# An antibody Fv on the helices of a glutamyl-tRNA reductase dimerisation domain

The target was a tetrapyrrole biosynthesis glutamyl-tRNA reductase dimerisation domain-containing protein from the TACK group of archaea; the sequence shown may be one domain of it.

Target sequence: MLIIQCISVQQTLLKEIEESRTWIDREKEETTYKRDLQKRIELINWVLENMKNPDIQPCPLIESKMNEIIDKINQTDSILKADKLHSELRILDWILYQVCINEK

Starting antibody, heavy chain then light chain: VH: EVKLVESGGGLVKPGGSLKLSCAASGFTFKKWAMSWVRQTPEKRLEWVVSINTNSSAKYLDSVKGRFTVSRDNARNILYLQMTSLRSEDTAMYFCARLVINGNGKIIAMDVWGAGTSVTVSS VL: DVLMTQTPLSLPVSLGDQASISCRSSQTLQDSKGNNYLDWFLQKPGQSPKLLIYKASTRDSGVPDRFSGSGSGTDFTLKISRVEAEDLGVYYCFQSLSDPPTFGGGTKLEIK

Structure prediction before any mutation:
């Protein structure tokens, strides 16, 4: 049961990486959109790597990372930094929804 | 599939009260700042109130003391309690998810609901 | 309060035309680091506003590249390179540097 759910979630995350790479290849310029796609791949890979360790609980891990990002948002007056941090928050929110659907 | 759904609008007499709700789904509501924005019958848009994740709030001056924003993070609901309503408060009321900086300045309103209509009329 | 003036109020176009919408503010919308607190929204008939552009020139995710924002300080422009039917509606600019945040009065993009 958990193994089947992990495989399904892993496949969903890997598919998102491949789609993101496709869009990055189409984006010729260094844009906010391209930056966000690159961060998406980075964060999905971070989650996938941590999911290899059975001692790590992925939902609390992702939530803790989101709380760190919220703290950084609350500490910055920089529009560029806040925008970047919210992009990361949106990505983690999506990952949390995929990984933790059964808790919701 | 991030969604915001407003409800609770209606017809009310001047001086009356109404409580609006905004149900959020598809994102971790408690980690996001939110706003209410209204659109008058003349189609003018007006920011009304913002509420941060710690429930601190900023209000448009004309609604201070009459409107109270609140959030129920357990149920993923944003509220707007309106009292002492005036004809000028007649509008479509939208809730919106915010991108903000640490000073509470709005960078973007990236998700909007469909709105709920409030009519204040004798 | 910061006054946001949009011109024109109504912009009739033919499909495939370029369209240009202006937004002018009564105070600078640029902070000391050069960032512009200016957003553009489109409200299609019967819908709520949808974010198109924020920080004057950054397209929101999923917004087609025929939309572009430019300008700084007090003068900002939204351009649509080839108008499509789904682009019709009312465009609003919005400032958030000075409290209260304020919207422009809107520009209606409509077919001739």
């Amino acid at each position: 049961m958990l193994i089947i759910q992990c495989i399904s979630v892993q496949q969903t995350l890997l598919k998102e990486i491949e789609e993101s790479r496709t869009w990055i290849d189409r984006e010729k310029e260094e844009t906010t959109y391209k930056r966000d796609l690159q961060k998406r791949i980075e964060l999905i890979n971070w989650v996938l790597e941590n999911m290899k360790n059975p001692d790590i609980q992925p939902c609390p891990l992702i939530e803790s990372k989101m709380n760190e990002i919220i703290d950084k948002i609350n500490q910055t007056d920089s529009i560029l930094k806040a925008d970047k941090l919210h992009s990361e928050l949106r990505i983690l929110d999506w990952i949390l929804y995929q990984v933790c659907i059964n808790e919701k | 599939e991030v969604k915001l759904v407003e409800s609770g609008g209606g017809l009310v007499k001047p001086g009356g009260s109404l409580k609006l709700s905004c149900a959020a789904s598809g994102f971790t509501f408690k980690k996001w700042a939110m706003s209410w924005v209204r659109q008058t019958p003349e189609k003018r848009l007006e920011w009304v109130v913002s509420i941060n994740t710690n429930s601190s709030a900023k209000y448009l001056d004309s609604v201070k003391g009459r409107f109270t924003v609140s959030r129920d993070n357990a149920r993923n609901i944003l509220y707007l309690q309106m009292t002492s309503l005036r004809s000028e408060d007649t509008a479509m009321y939208f809730c919106a998810r915010l991108v903000i900086n640490g000073n509470g300045k709005i960078i973007a309103m990236d998700v909007w609901g469909a709105g709920t209509s409030v009519t204040v009329s004798s | 309060d910061v006054l946001m003036t949009q011109t024109p109020l109504s912009l009739p176009v033919s499909l495939g035309d370029q369209a240009s919408i202006s937004c002018r503010s009564s105070q600078t919308l640029q902070d000391s680091k050069g960032n512009n607190y200016l957003d553009w929204f489109l409200q299609k008939p019967g819908q709520s506003p949808k974010l198109l552009i924020y920080k004057a020139s950054t397209r929101d995710s999923g917004v087609p590249d025929r939309f572009s924002g430019s300008g700084s300080g007090t003068d900002f422009t939204l351009k649509i390179s080839r108008v499509e039917a789904e682009d019709l509606g009312v465009y609003y600019c919005f400032q958030s540097l000075s409290d209260p945040p304020t919207f422009g009065g809107g520009t209606k993009l409509e077919i001739k």

The structures and the binding outcomes described here were all computed by a structure prediction model, and none was measured. Residues are numbered sequentially along each chain.

## Heavy-chain CDR-H3 opposite R90

The first mutant carried heavy-chain D110E, and it was superior to the starting design by the score. Heavy-chain D110, in CDR-H3, had formed a salt bridge with the target's R90. E110 kept that salt bridge, with the same negative charge on a side chain one carbon longer. The close approach of heavy-chain R97 to the target's R90, two like charges, was no longer seen. The extra length may have suited the pairing with R90 better, although the contact itself was of the same kind. D110E was carried forward in the running best.

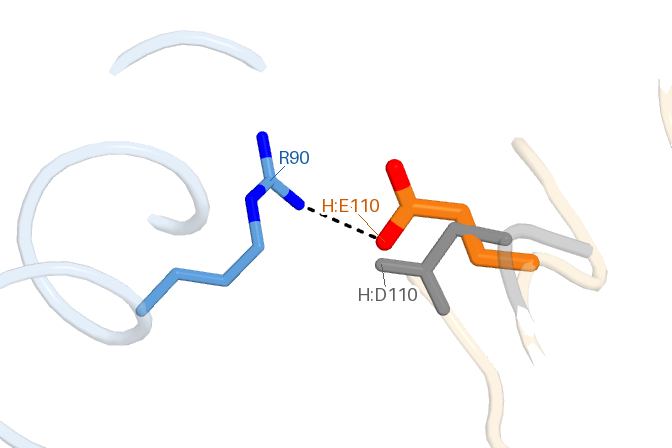
Heavy-chain D110E beside the target's R90, with the old side chain in gray, the new one in orange and the target residue in blue. In every panel, a dashed line is a polar contact in that particular model; the text follows the consensus of the predictions, so the two can differ.

## Heavy-chain CDR-H1, CDR-H2 and the tip of CDR-H3

Heavy-chain K31F + T53L came next, and this mutant scored level with the running best. K31, in CDR-H1, had packed on the target's M66 and I70 and hydrogen-bonded to N67. F31 gave up that hydrogen bond and packed on E63, M66 and I70. In CDR-H2, T53 had made only slight contact with I70, whereas L53 packed against it. Heavy-chain T28 also gained packing on the target's L96. The added nonpolar contact may have been offset by the lost hydrogen bond, but a paired mutant cannot show what either edit did alone. Neither was kept.

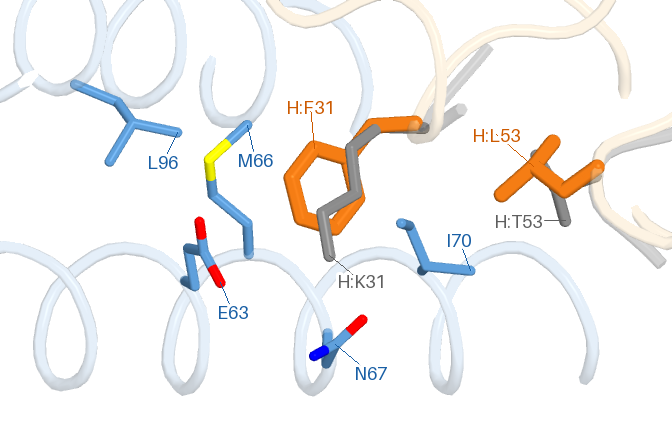
Heavy-chain K31F and T53L near the target's E63, M66, N67, I70 and L96.

Heavy-chain N101Y was disfavored by the calculation. N101, in CDR-H3, had packed on the target's D77 and used its side chain to hydrogen-bond to the D77 backbone. Y101 still packed on D77 and added A82, but the hydrogen bond was gone. A small polar side chain probably suited this spot better than a bulky aromatic one, whose wider packing did not make up for the loss. N101 stayed in the running best.

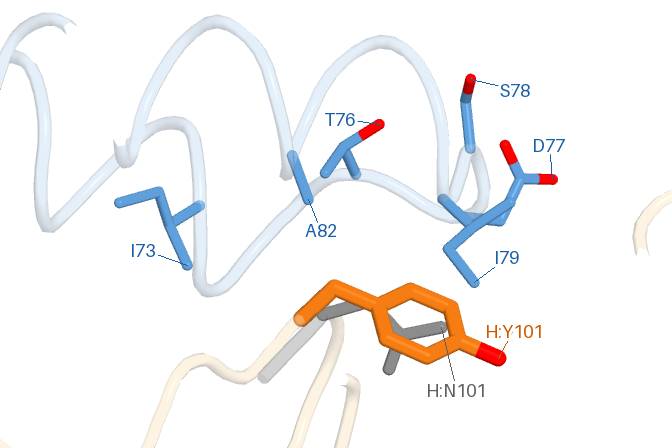
Heavy-chain N101Y near the target's I73, T76, D77, S78, I79 and A82.

Heavy-chain T53A scored far below the running best. T53 had only grazed the target's I70, and A53 made no steady contact at all. Elsewhere, heavy-chain T28 gained packing on L96, while heavy-chain N101 lost both its packing on D77 and its hydrogen bond to the D77 backbone. Losing so slight a contact at position 53 hardly accounts for so large a drop. The disturbance at N101 may have contributed. T53 was retained.

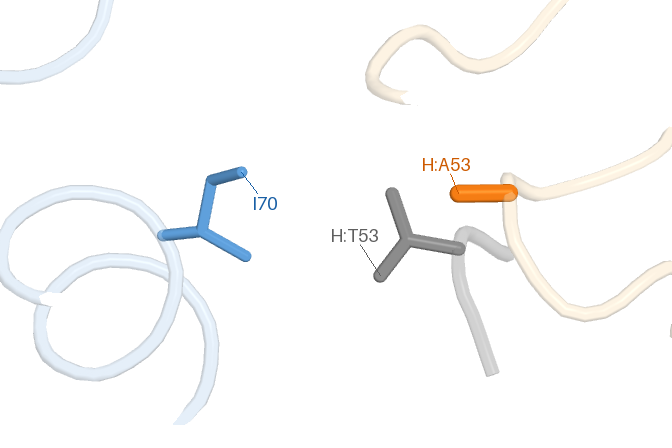
Heavy-chain T53A near the target's I70.

## Heavy-chain CDR-H1 around D93 and Y97

Heavy-chain F27T was predicted to weaken binding greatly. F27, at the start of CDR-H1, had touched the target's D93 and Y97 only lightly. T27 formed a hydrogen bond with D93, heavy-chain W32 gained packing on D93, and heavy-chain R97 formed a salt bridge with the same residue. On paper the mutant had gained contacts, so the contacts do not explain its result. The loss of a large aromatic side chain is a possible cause. F27 was kept.

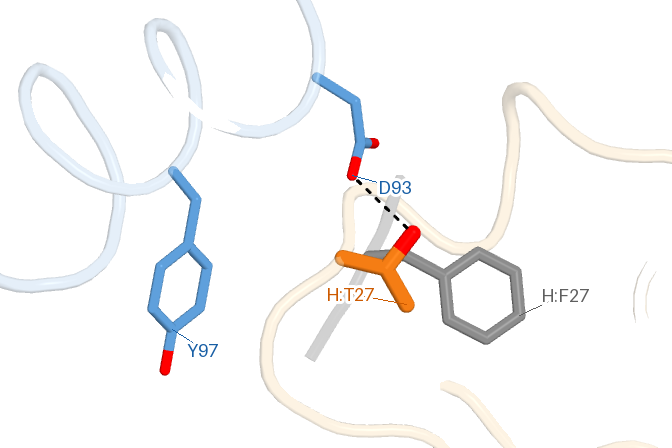
Heavy-chain F27T near the target's D93 and Y97.

Heavy-chain W32F was inferior by the score. W32 had packed on the target's H86, L89 and R90 and hydrogen-bonded to D93. F32 held on to L89 and R90 and packed on D93, but it lost the contact with H86 and the hydrogen bond. Light-chain T58 gained packing on the target's T32. The likely reason is that phenylalanine is smaller than tryptophan and has no polar group in its side chain with which to bond D93. W32 remained in place.

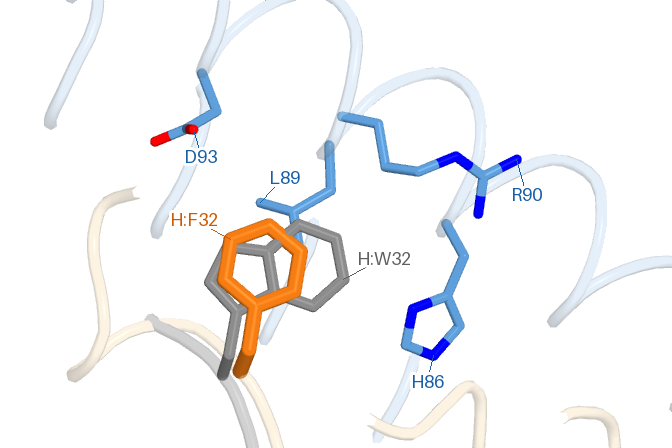
Heavy-chain W32F near the target's H86, L89, R90 and D93.

Heavy-chain G26M + N101G was strongly disfavored by the calculation. M26 packed on the target's Y97, which G26 had only brushed. At the other end of the interface, G101 lost the packing on D77 and the hydrogen bond to its backbone, leaving light contact with I73, T76 and A82. Heavy-chain W32 also let go of H86. Glycine has no side chain to replace what N101 had supplied, which may have outweighed the gain at Y97, though the two edits were not separated. Both were set aside.

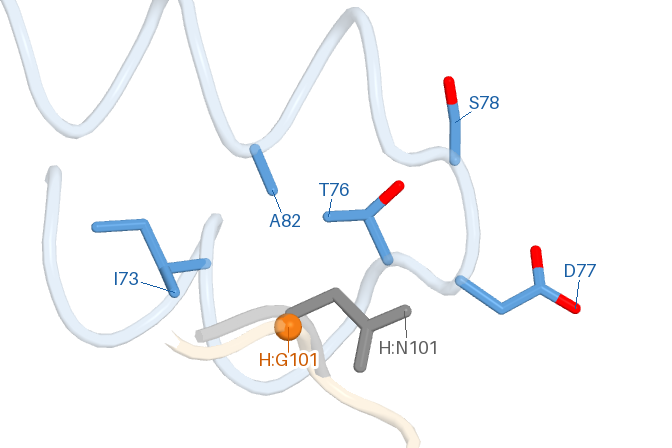
Heavy-chain N101G near the target's I73, T76, D77, S78 and A82.

## Heavy-chain CDR-H3 and CDR-H2 at their lightly touching positions

Heavy-chain R97S + I100V scored far below the running best. In CDR-H3, R97 had lain lightly against the target's R90, and I100 had made light contact with I73, A82 and H86. The model could not place this mutant on the target dependably, so no new contacts can be compared. Both edits shortened a side chain in the same loop, and either or both may have been responsible. R97 and I100 were kept.

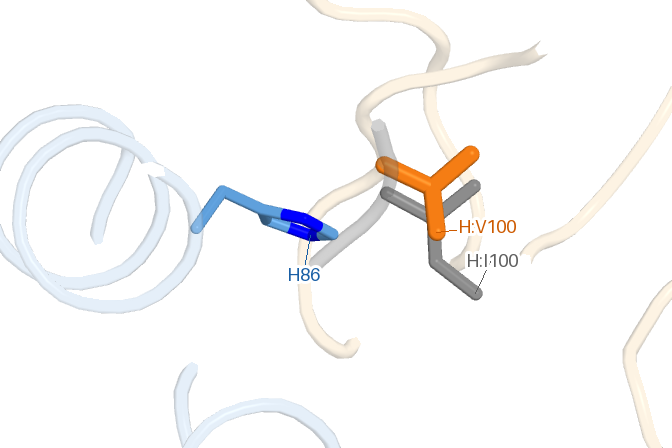
Heavy-chain I100V near the target's H86.

Heavy-chain N52D was predicted to weaken binding. N52, in CDR-H2, had made slight contact with the target's N74, and D52 made no steady contact. Light-chain T58 picked up packing on the target's T32, which did not rescue the mutant. Asparagine and aspartate are nearly the same size, so the added negative charge is the likelier cause, but the contacts show no direct clash of charge. N52 was retained.

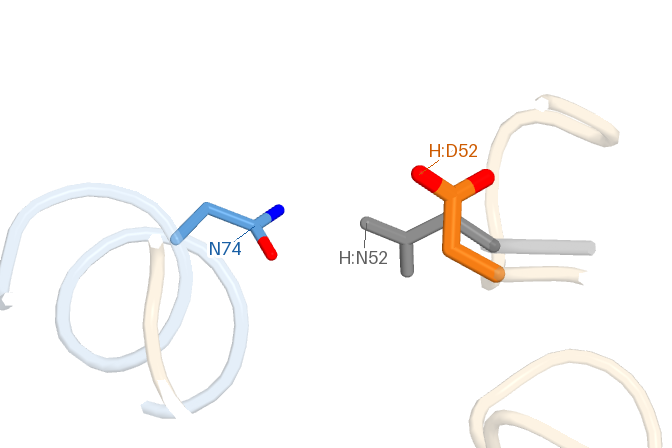
Heavy-chain N52D near the target's N74.

## Light-chain CDR-L1 at D77 and I79

Light-chain K33Y + N35E was favored by the calculation over the running best. K33, in CDR-L1, had formed a salt bridge with the target's D77. Y33 replaced it with a hydrogen bond to D77 and packing on the same residue. Nearby, N35 had packed on I79, and E35 packed on both I79 and L80. The broader contact from two larger side chains may have more than repaid the lost salt bridge, though the credit cannot be divided between them. Both edits joined D110E in the running best.

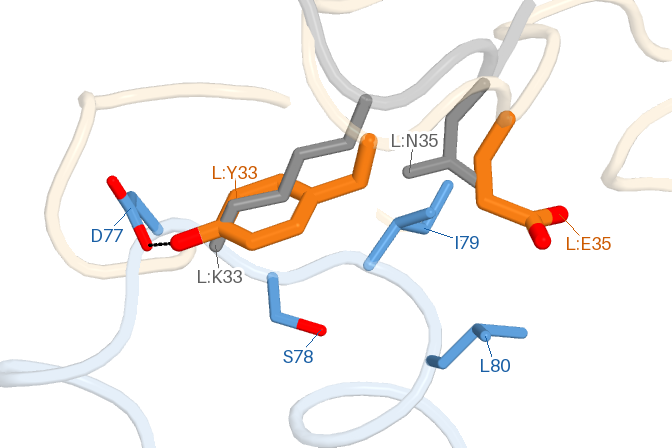
Light-chain K33Y and N35E near the target's D77, S78, I79 and L80.

## Heavy-chain CDR-H3 and CDR-H1 revisited

Heavy-chain R97Y was far inferior by the score. R97 had touched the target's R90 only lightly, and Y97 did the same, so the contacts offer no explanation. What changed was a positive charge, replaced by a neutral aromatic ring. That charge may have mattered to the shape of CDR-H3 more than to direct contact with the target. R97 was kept.

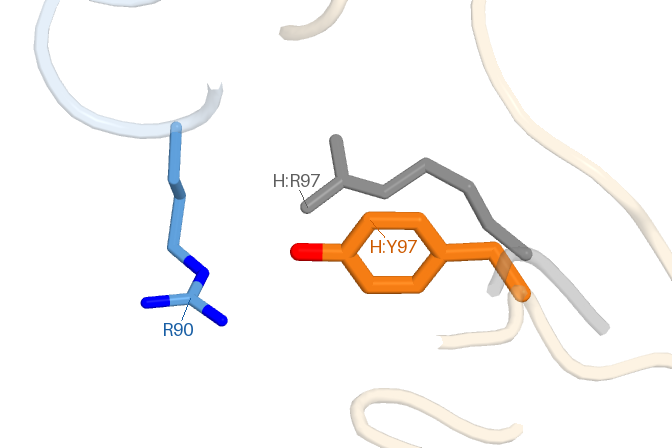
Heavy-chain R97Y near the target's R90.

Heavy-chain N103I + light-chain D31S was predicted to weaken binding greatly. Heavy-chain N103, in CDR-H3, had packed on the target's D77, and light-chain D31, in CDR-L1, had lightly touched D77 and I79. The mutant's placement on the target was too uncertain for its contacts to be read. Each edit removed a polar or charged side chain near D77, but which one did the harm is unknown. Neither was adopted.

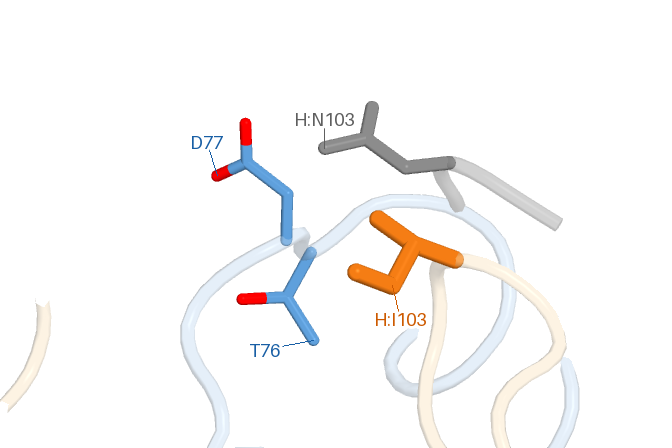
Heavy-chain N103I near the target's T76 and D77.

Heavy-chain F27G scored far below the running best. Like F27 before it, G27 lay lightly against the target's D93 and Y97, so the listed contacts cannot account for the drop. The edit did remove the whole aromatic side chain, as F27T had, which fits the idea that this ring supported CDR-H1 more than it gripped the target. F27 stayed.

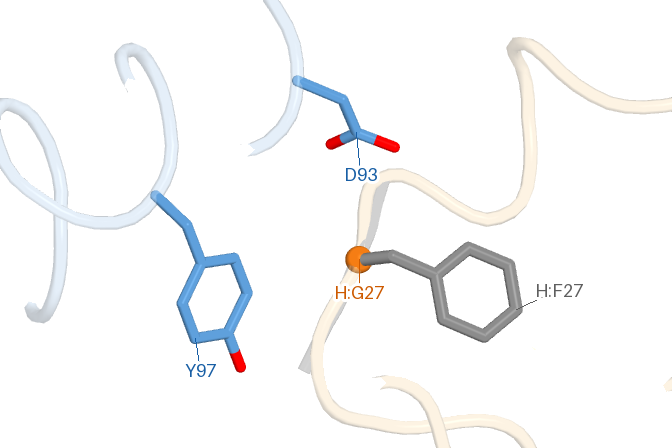
Heavy-chain F27G near the target's D93 and Y97.

## Heavy-chain CDR-H1 at E63 to I70, and the light chain at D83 and I79

Heavy-chain K31F, now without T53L, was superior to the running best by the score. K31 had packed on the target's M66 and I70 and hydrogen-bonded to N67. F31 lost that bond and packed on E63, M66 and I70, while the neighboring heavy-chain K30 gained a salt bridge with E63. An aromatic ring probably suited the nonpolar M66 and I70 better than a charged lysine did. K31F was carried forward with the three earlier edits.

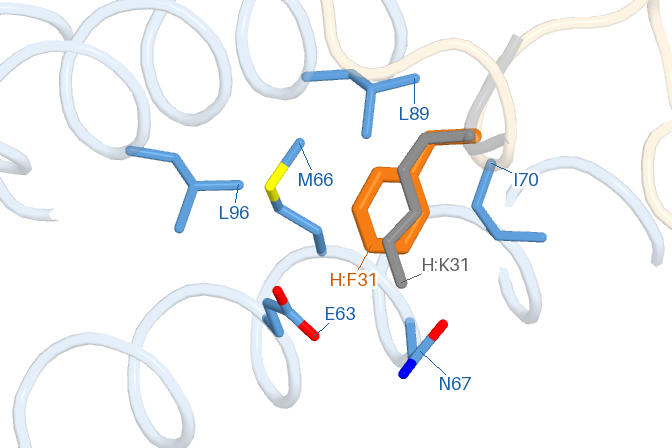
Heavy-chain K31F near the target's E63, M66, N67, I70, L89 and L96.

Heavy-chain G26H + light-chain Y54R made no real difference to the score. H26 touched the target's Y97 as lightly as G26 had. Light-chain Y54, a framework residue, had packed on D83 and hydrogen-bonded to it. R54 formed a salt bridge with D83 instead, but it also brought its positive charge close to that of R90. The attraction and the repulsion may have roughly cancelled. The running best was left unchanged.

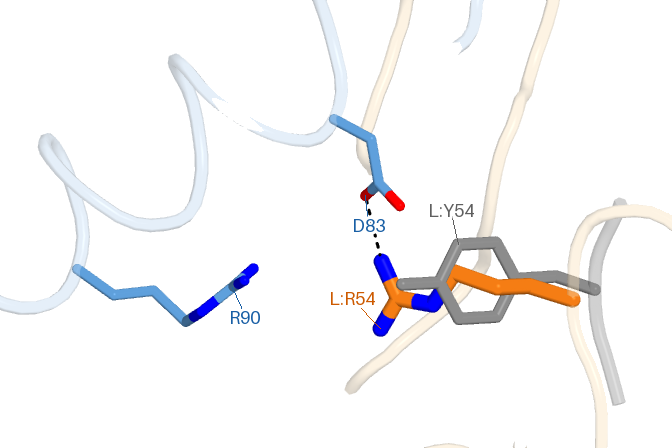
Light-chain Y54R near the target's D83 and R90.

Heavy-chain L98W + light-chain Y37F was heavily disfavored by the calculation. Heavy-chain L98, in CDR-H3, had made slight contact with the target's H86, and light-chain Y37, in CDR-L1, had packed on I79. No trustworthy placement of the mutant emerged, so its contacts cannot be compared. A bulkier residue within CDR-H3 and a lost hydroxyl in CDR-L1 are both possible causes. L98 and Y37 were kept.

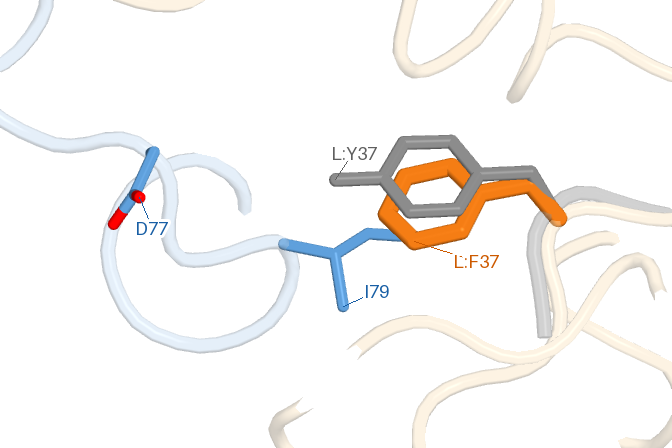
Light-chain Y37F near the target's D77 and I79, with the mutant laid onto the earlier design's pose.

## The best design

The best design carried heavy-chain D110E + K31F and light-chain K33Y + N35E, and it scored far above the starting antibody.

Best design, heavy chain then light chain: VH: EVKLVESGGGLVKPGGSLKLSCAASGFTFKFWAMSWVRQTPEKRLEWVVSINTNSSAKYLDSVKGRFTVSRDNARNILYLQMTSLRSEDTAMYFCARLVINGNGKIIAMEVWGAGTSVTVSS VL: DVLMTQTPLSLPVSLGDQASISCRSSQTLQDSYGENYLDWFLQKPGQSPKLLIYKASTRDSGVPDRFSGSGSGTDFTLKISRVEAEDLGVYYCFQSLSDPPTFGGGTKLEIK

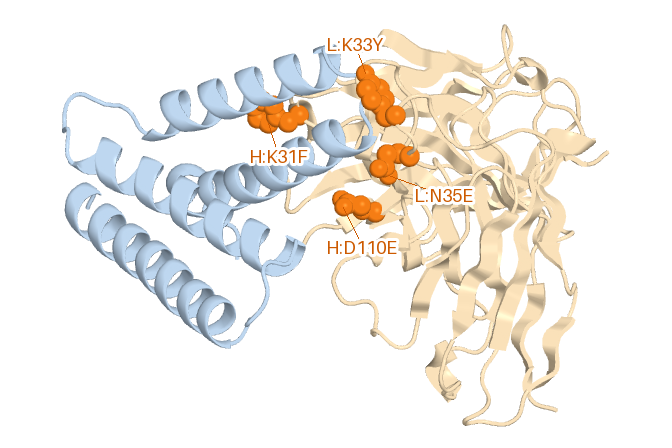
The whole complex, with the target in pale blue, the antibody in pale orange and the side chains that differ from the start as orange spheres.

## What this target wants from a binder

The predictions favor a nonpolar, aromatic contact on the target's M66 and I70, as heavy-chain F31 provides, with a positive charge such as K30 near E63. They favor tryptophan at heavy-chain 32, where it can pack on H86, L89 and R90 and still hydrogen-bond to D93; phenylalanine was a poorer substitute.

For R90, an acid at heavy-chain 110 is favored, and glutamate over aspartate. At D77, the predictions favor asparagine at heavy-chain 101, whose side chain reaches the D77 backbone; tyrosine lost that bond, and glycine did poorly in a paired mutant. Light-chain Y33 and E35 are favored together for D77, I79 and L80, but their separate shares are unknown. At D83, light-chain tyrosine and arginine looked interchangeable, though arginine was tried only alongside G26H.

Some positions matter more than their contacts suggest. The predictions favor keeping heavy-chain F27, since both threonine and glycine were costly, and R97, since tyrosine was costly alone and serine was costly alongside I100V. In CDR-H2, they favor keeping T53 over alanine and N52 over aspartate. Leucine at 53 showed no clear benefit beside F31.

Changes to heavy-chain L98, I100 and N103 and to light-chain D31 and Y37 are best approached with caution. Each was tried only in a pair that fared badly, so the blame remains unassigned. More broadly, an added contact was no guarantee of a better predicted outcome, and it is best weighed against what the original side chain was already doing.